User: The target is bacterial tRNA(Arg) A34 adenosine deaminase TadA: MITEKDRKYLRKCVALAAAALEKGNSPFGSILVSKDGEVLFEDHNRDAGGDNTRHPEFEIAKWAIANLTEDERKESVVYTSGEHCSMCASAHGLAGLGRIVYATSSEQLQEWKEELGAERGMLKGLAVTEVLRDIQLDGPEPELAEAIKALHYEYHRGRTKL

The starting nanobody, numbered sequentially, is: QVQLVESGGGVVQAGGSLRLSCAASGSDFDMILSAWYRQAPGNVRRLVAAILSSGRNPNYEDSVRGRFTISRDNAENTVSLQMNSLKPEDTAIYYCNVFALFKEDDDAEYSWGQGTQVTVSS

Structure prediction before any mutation:
């Protein structure tokens, strides 16, 4: 169940997604929060240089393995503007990370990309529950859908080449 | 902490035009996303148009595309909705909505205006 505290963290993820877009990256933002409510790590998508694996959820998983104990990872919460793709969901599970809270779903993103005629890519857009067993997963948060949609629409319409 | 004041509503004949304006005030914020929503009697509030801080590629509901234009003035912290070729089905309360980033505590939050009535008579 998404609480008002959860919504506050998700709004920070949307601000990170906006920052990513300003730098020419896909508009995704994510944060890692401890059981005590402290933001431990934050990142946004960094694919503008051509490395489409530079996802914030992937970097969170790598950082958490390097910096947190197994128990700290299990007790943490990952907040994200967009539901983990298959790569990031796999990394999350292998890192033993805890609850996921997402503002917009993979299904919503797929619908928006279809409306825009955007490139489909190689990933099927699976939900986290199709990748992970027994994950605590909360989302989407409808309050944030239009803000996130606007970011994705600007990103894809802005990708016109000669 | 962001206060929104809407203006420009009123009564207009079908085929006419109106310009809505929304002034945002408060301490040290950036408007990441600005939008207009509308609510017709007996219906839910629905998005009409949205625009990011860049001003590029505004998004519009299909029924208003080509007739309405959303714009923003970052220097004045205003967002406007130019409504042309108005139809009776455009009759609704129009609400300004802003997603703001507050630089002081790095927090982000939605703010809503009080709404302004637009009535389009046939």
């Amino acid at each position: 169940m998404i609480t008002e505290k959860d919504r506050k963290y998700l709004r920070k993820c949307v601000a990170l997604a906006a920052a990513a877009l300003e730098k020419g990256n896909s508009p995704f933002g994510s944060i890692l929060v401890s059981k005590d409510g402290e933001v431990l790590f934050e990142d946004h998508n960094r694919d503008a240089g051509g490395d489409n694996t530079r996802h914030p959820e992937f970097e969170i998983a790598k950082w958490a393995i390097a910096n947190l104990t197994e128990d700290e990872r299990k007790e943490s919460v990952v907040y994200t503007s967009g539901e983990h793709c298959s790569m990031c969901a796999s990394a999350h599970g292998l890192a033993g990370l805890g609850r996921i809270v997402y503002a917009t779903s993979s299904e919503q993103l797929q619908e928006w990309k279809e409306e825009l005629g955007a490139e489909r890519g190689m990933l099927k857009g699976l939900a986290v529950t199709e990748v992970l067993r027994d994950i605590q997963l909360d989302g989407p948060e409808p309050e944030l859908a239009e803000a996130i949609k606007a970011l994705h629409y600007e990103y894809h319409r802005g990708r016109t080449k000669l | 902490q962001v206060q929104l004041v809407e203006s420009g509503g009123g009564v207009v004949q079908a085929g006419g035009s109106l310009r809505l304006s929304c002034a945002a005030s408060g301490s040290d914020f950036d408007m990441i996303l600005s939008a207009w929503y509308r609510q017709a009697p007996g219906n839910v509030r629905r998005l009409v148009a949205a625009i990011l801080s860049s001003g590029r590629n505004p998004n519009y509901e299909d029924s208003v595309r080509g007739r309405f234009t959303i714009s923003r003035d970052n220097a004045e912290n205003t967002v406007s909705l130019q409504m042309n070729s108005l139809k009776p089905e455009d009759t609704a309360i129009y609400y300004c909505n802003v997603f703001a980033l507050f630089k002081e505590d790095d927090d982000a939050e939605y703010s809503w205006g009080q709404g302004t009535q637009v009535t389009v008579s046939s």

Expert: All structures and changes in binding described here are predictions, not measurements.

User: The first candidate pairs Leu52Gly with Glu109Lys. Leu52 in CDR2 rests against the target's Ala150, Leu151 and Glu154, while Glu109 in CDR3 grazes its Arg11. What happens?

Expert: It scores below the starting design, which remains the parent. No reliable pose emerges, but glycine plausibly leaves a gap where leucine packed.

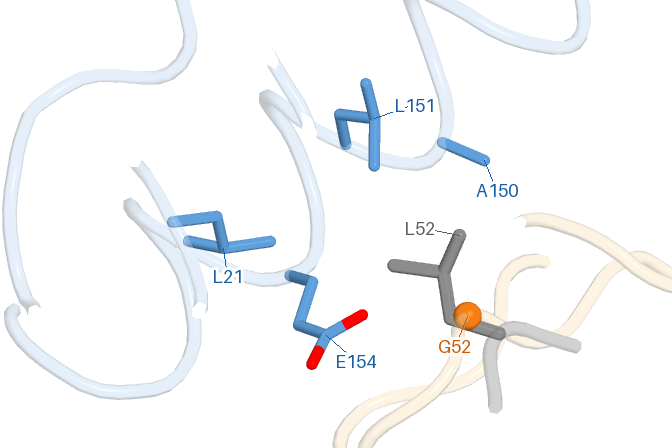
Leu52Gly near target Ala150, Leu151 and Glu154, with the old side chain gray, the new orange and target residues blue. Only one of the repeated predictions is pictured each time, with dashes for its possible hydrogen bonds; a bond that most other predictions lack is treated as absent in the text.

User: What about Asp105Tyr with Glu109Tyr? These CDR3 acids only skim TadA's Lys12 and Arg11, respectively.

Expert: A predicted loss. Neither tyrosine finds a lasting contact, and binder Tyr110 stops packing against target Glu143, although binder Asp106 gains a salt bridge to Lys12. Removing acids near basic residues may weaken attraction.

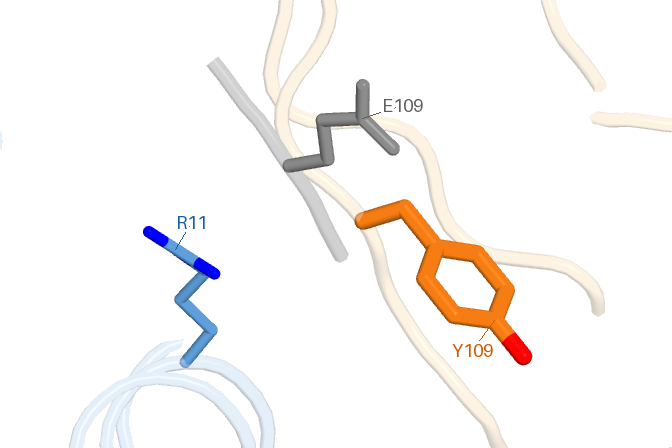
Glu109Tyr beside target Arg11.

User: And Asn59Trp with Asp106Glu? Asn59 in CDR2 brushes target Tyr153 and Arg157, and Asp106 brushes target Lys12.

Expert: This scores below the parent. Without a dependable pose, the cause is unclear.

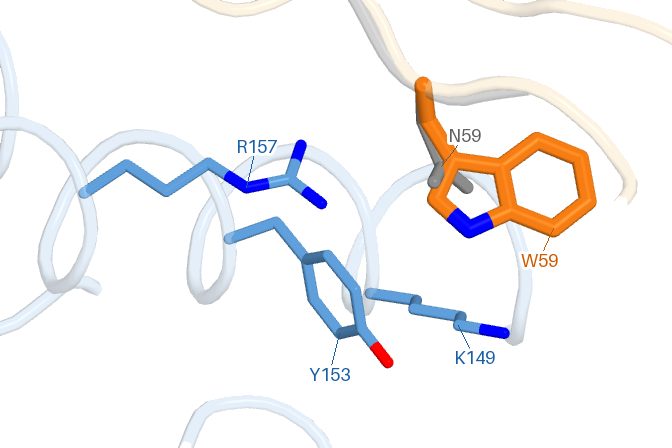
Asn59Trp overlaid on the parent's pose, near target Tyr153 and Arg157.

User: Next is Asn57Phe with Tyr110His. Asn57 in CDR2 leans on target Arg157. Tyr110 in CDR3 lies against target Glu143 and Leu144, hydrogen-bonding to the former's backbone.

Expert: The pair brings a predicted loss. The binder's placement is uncertain, and either mutation could be responsible.

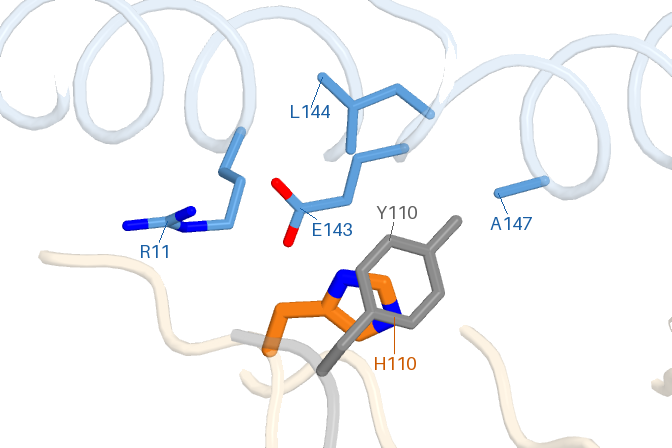
Tyr110His near target Glu143 and Leu144.

User: How does Asn59Asp fare alone, replacing that light contact with target Tyr153 and Arg157?

Expert: It scores far below the parent, with no trustworthy pose. Aspartate is about the size of asparagine, so its negative charge is the likely problem.

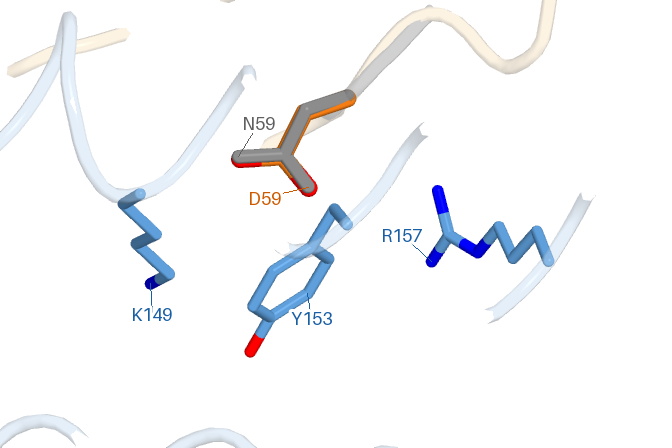
Asn59Asp overlaid on the parent's pose, near target Tyr153 and Arg157.

User: What of Asn57Arg with Pro58Thr? Both original residues touch target Arg157, the proline only faintly.

Expert: A predicted gain, and this becomes the parent. The pose shifts: Arg57 lies against target Leu21 and Glu154 and hydrogen-bonds to Leu21's backbone, while Thr58's backbone bonds to Glu154. Binder Leu52 and Ser53 now reach target Glu22, though binder Ser54 loses its bond to Glu154. Anchoring CDR2 across two helices may explain the gain, but neither mutation can be credited alone.

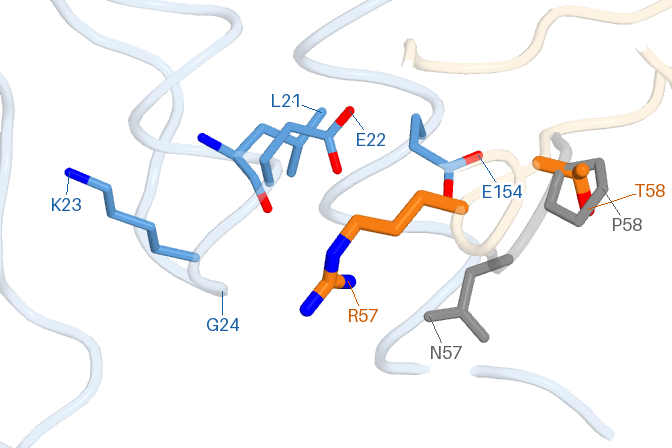
Asn57Arg and Pro58Thr near target Leu21, Glu22 and Glu154, with the old binder overlaid on the new pose.

User: And Gly55Ile? This CDR2 glycine has no persistent contact with TadA.

Expert: The predicted loss is large, and no convincing pose forms. The loop may need a backbone shape that glycine allows and branched isoleucine resists.

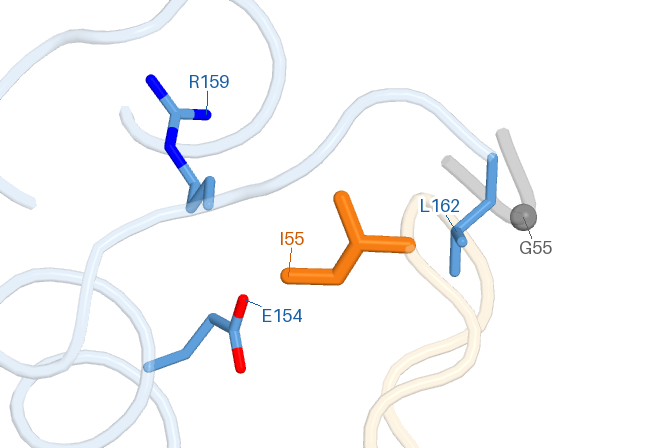
Gly55Ile with target Glu154, Arg159 and Leu162.

User: Consider Leu52Ile with Tyr110Ser. Leu52 now sits against target Leu21 and Glu22, while Tyr110 touches target Ala147 and bonds to its backbone.

Expert: That scores far below the parent. Ile52 meets target Glu22 and Glu154 but leaves Leu21, Ser110 only grazes target Arg11, and binder Thr58 loses its bond to Glu154. Isoleucine's different branching may unsettle CDR2, though serine could contribute.

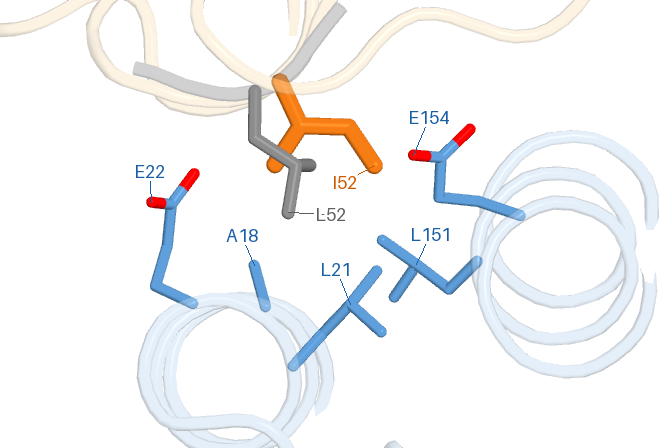
Leu52Ile among target Leu21, Glu22 and Glu154.

User: What does Tyr110Leu do, replacing the same packing and hydrogen bond at target Ala147?

Expert: It scores above the parent and is carried forward. Leu110 merely brushes target Arg11 and Glu143, so the contacts don't explain the gain. The tyrosine's hydrogen bond appears dispensable.

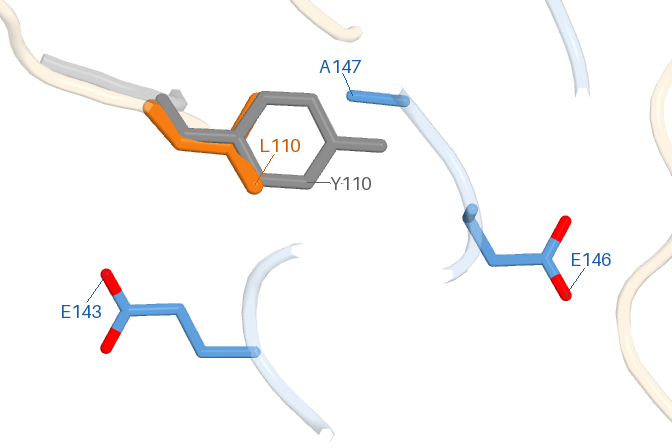
Tyr110Leu near target Glu143 and Ala147.

User: Now Gly55Ile comes with Ala108Tyr. Gly55 still has no steady partner, and Ala108 in CDR3 meets target Arg11 through packing and a backbone hydrogen bond.

Expert: Together they give a predicted loss. Tyr108 spreads over target Arg11, Lys12 and Ala15 without that bond, and binder Ile32 loses Ala15. Ile55 skims target Glu22, to which binder Ser53 and Ser54 lose their backbone bonds, again suggesting a distorted loop.

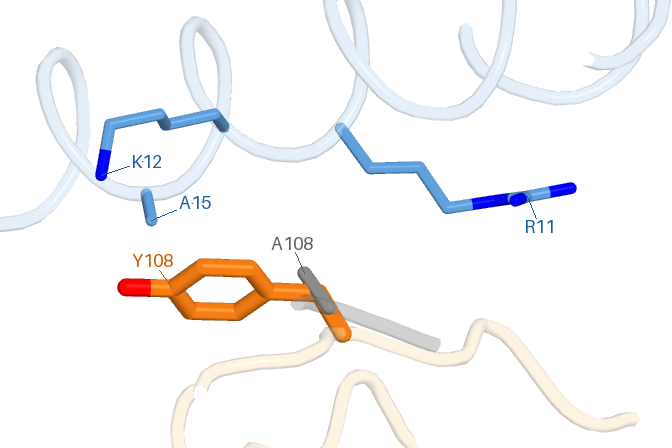
Ala108Tyr with target Arg11, Lys12 and Ala15.

User: How about Ser53Glu with Asn59Tyr? Ser53 bonds to target Glu22 through both backbone and side chain. Asn59 contacts target Tyr153 and Glu154 and bonds to Arg157.

Expert: A large predicted gain makes this the new parent. The pose shifts, with Tyr59 against target Ala150 and Tyr153 and Glu53 keeping the backbone bond to Glu22. Hydrogen bonds to target Arg157 disappear, but so does its closeness to the like-charged binder Arg65. Aromatic packing and reduced repulsion may both help, although the two mutations aren't separated.

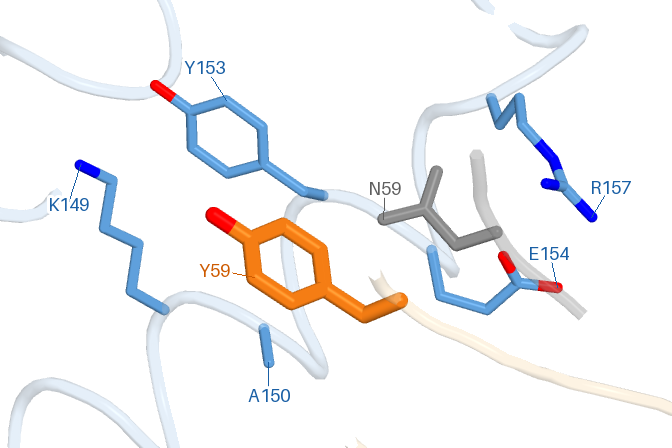
Asn59Tyr near target Ala150, Tyr153 and Arg157.

User: And Leu33Val, in CDR1, where leucine rests on target Leu151?

Expert: It scores below the parent. Valine still reaches Leu151, but being shorter, it probably fills the space less well.

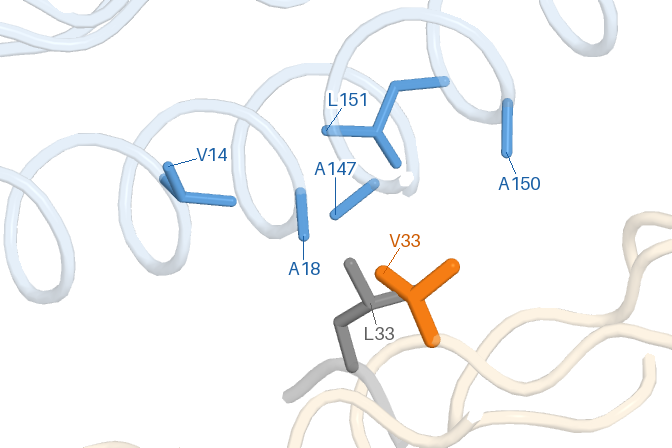
Leu33Val near target Ala18 and Leu151.

User: What about Phe99Val with Leu110Gln? Phe99 in CDR3 nestles among target Arg11, Val14, Ala15, Leu144 and Ala147, while Leu110 hardly reaches Arg11.

Expert: The result is a large predicted loss. Val99 retains only Val14. New hydrogen bonds, including one from Gln110 to target Glu143's backbone, apparently cannot replace a ring spanning two helices, though glutamine may carry its own cost.

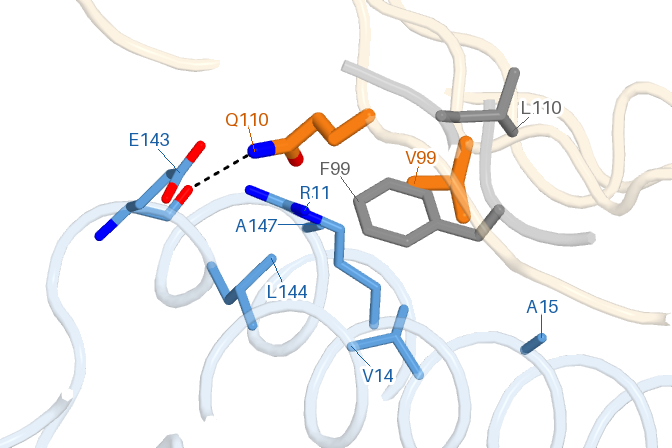
Phe99Val and Leu110Gln with target Arg11, Val14, Glu143 and Leu144.

User: Next, Leu52Glu with Arg57Leu. Leu52 touches target Leu21, Glu22 and Leu151. Arg57 lies along target Leu21, Glu22 and Glu154, forming a salt bridge with Glu22.

Expert: This candidate scores far below the parent. Leu57 finds packing on target Leu21, Glu154, Gly158 and Arg159, but the salt bridge is gone, and binder Glu52 and Glu53 both sit near Glu22. Repulsion among these acids is a likely cause.

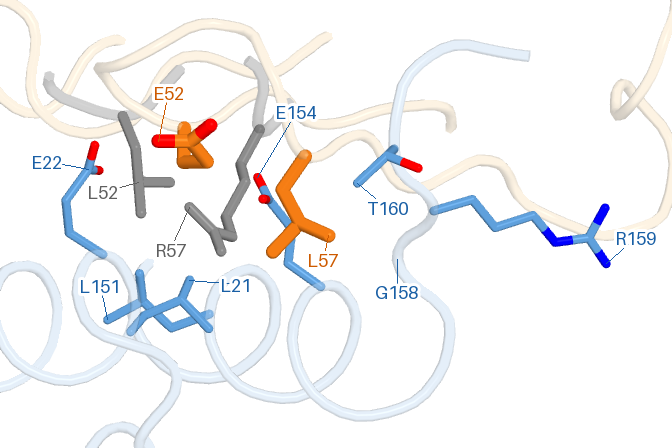
Arg57Leu and Leu52Glu near target Leu21, Glu22 and Glu154.

User: What happens with Asn97Glu? This CDR3 asparagine hydrogen-bonds to target Arg11.

Expert: A large predicted loss. Rather than pairing with Arg11, Glu97 just grazes target Ala147. The longer side chain probably leaves a charge unpartnered in the interface.

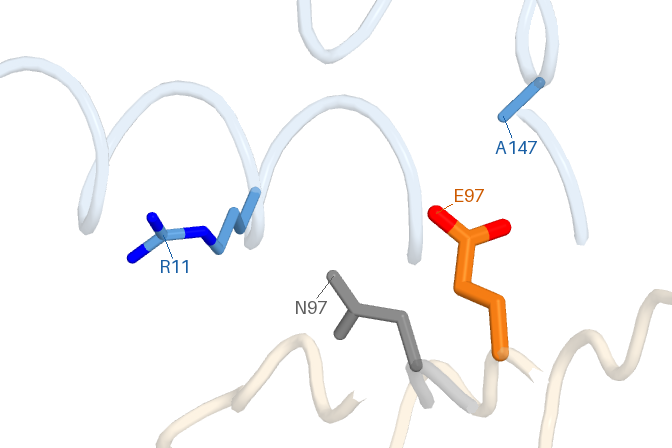
Asn97Glu with target Arg11 and Ala147.

User: And Ser54Tyr with Asp107Gln? Ser54's backbone and hydroxyl bond to target Glu22, and Asp107 in CDR3 forms a salt bridge with target Lys8.

Expert: It scores far below the parent and cannot be placed reliably. Tyrosine may be too bulky for serine's role, and glutamine lacks the charge for a salt bridge, so either could matter.

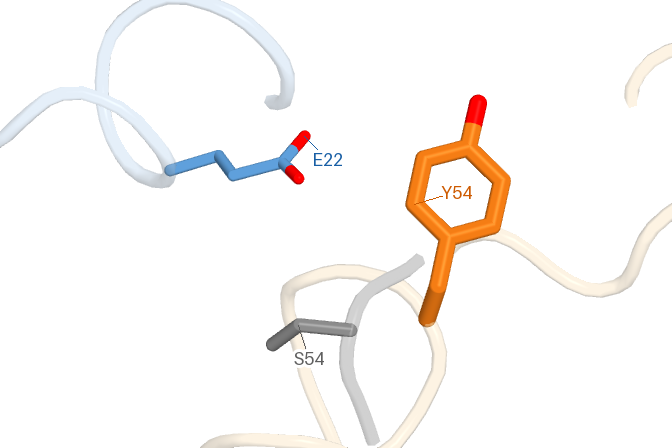
Ser54Tyr beside target Glu22.

User: How does Arg57Tyr with Ala100Val do? Arg57 pairs with target Glu22 and touches Leu21 and Glu154, while Ala100 in CDR3 skims target Ala15.

Expert: There is a predicted loss. Tyr57 keeps only packing against Glu22, and Val100 makes no lasting contact. Losing arginine's charge and reach is a plausible explanation.

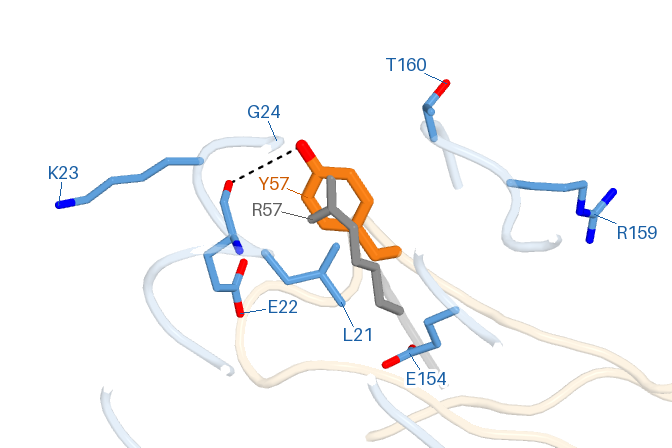
Arg57Tyr near target Leu21, Glu22 and Glu154.

User: What of Ser54Arg with Gly55Ile? Ser54 hydrogen-bonds to target Glu22, and Gly55 has no regular contact.

Expert: The pair scores far below the parent. Both new residues press against Glu22, and Arg54 forms a salt bridge with it. However, the hydrogen bonds from binder positions 53 and 54 vanish, and binder Arg57 leaves target Leu21. Every candidate containing Gly55Ile loses, so arginine may not be to blame.

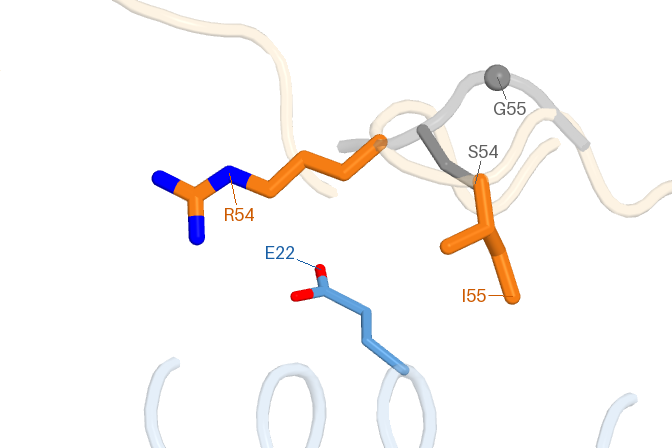
Ser54Arg and Gly55Ile beside target Glu22.

User: Which design is best overall?

Expert: The one carrying Ser53Glu, Asn57Arg, Pro58Thr, Asn59Tyr and Tyr110Leu scores far above the start, with a confidently predicted interface: QVQLVESGGGVVQAGGSLRLSCAASGSDFDMILSAWYRQAPGNVRRLVAAILESGRRTYYEDSVRGRFTISRDNAENTVSLQMNSLKPEDTAIYYCNVFALFKEDDDAELSWGQGTQVTVSS

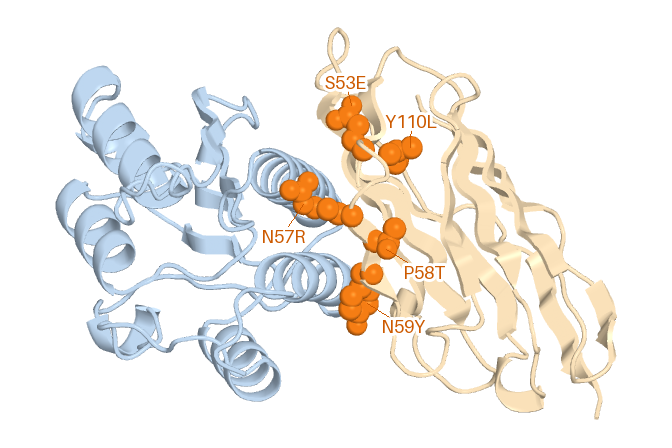
The final complex, with TadA pale blue, the nanobody pale orange and its mutated side chains as orange spheres.

User: What does this target want from a binder?

Expert: The predictions favor hydrophobic cover for TadA's helices. Binder Phe99 spans the patch around target Val14 and Leu144, binder Leu33 and Leu52 meet target Leu151, and binder Tyr59 rests on target Ala150 and Tyr153. At binder position 110, leucine is preferred to tyrosine despite little contact.

They also favor well-placed polar partners. Target Glu22 takes binder Arg57, the small Ser54 and the backbone at 53, target Arg11 takes the binder's neutral Asn97, and target Lys8 takes its acidic Asp107.

Single mutations argue against isoleucine for Gly55, valine at 33, aspartate at 59 and glutamate at 97. Paired mutations suggest, less certainly, avoiding a smaller residue at 99 and the replacement of Leu52 or Arg57.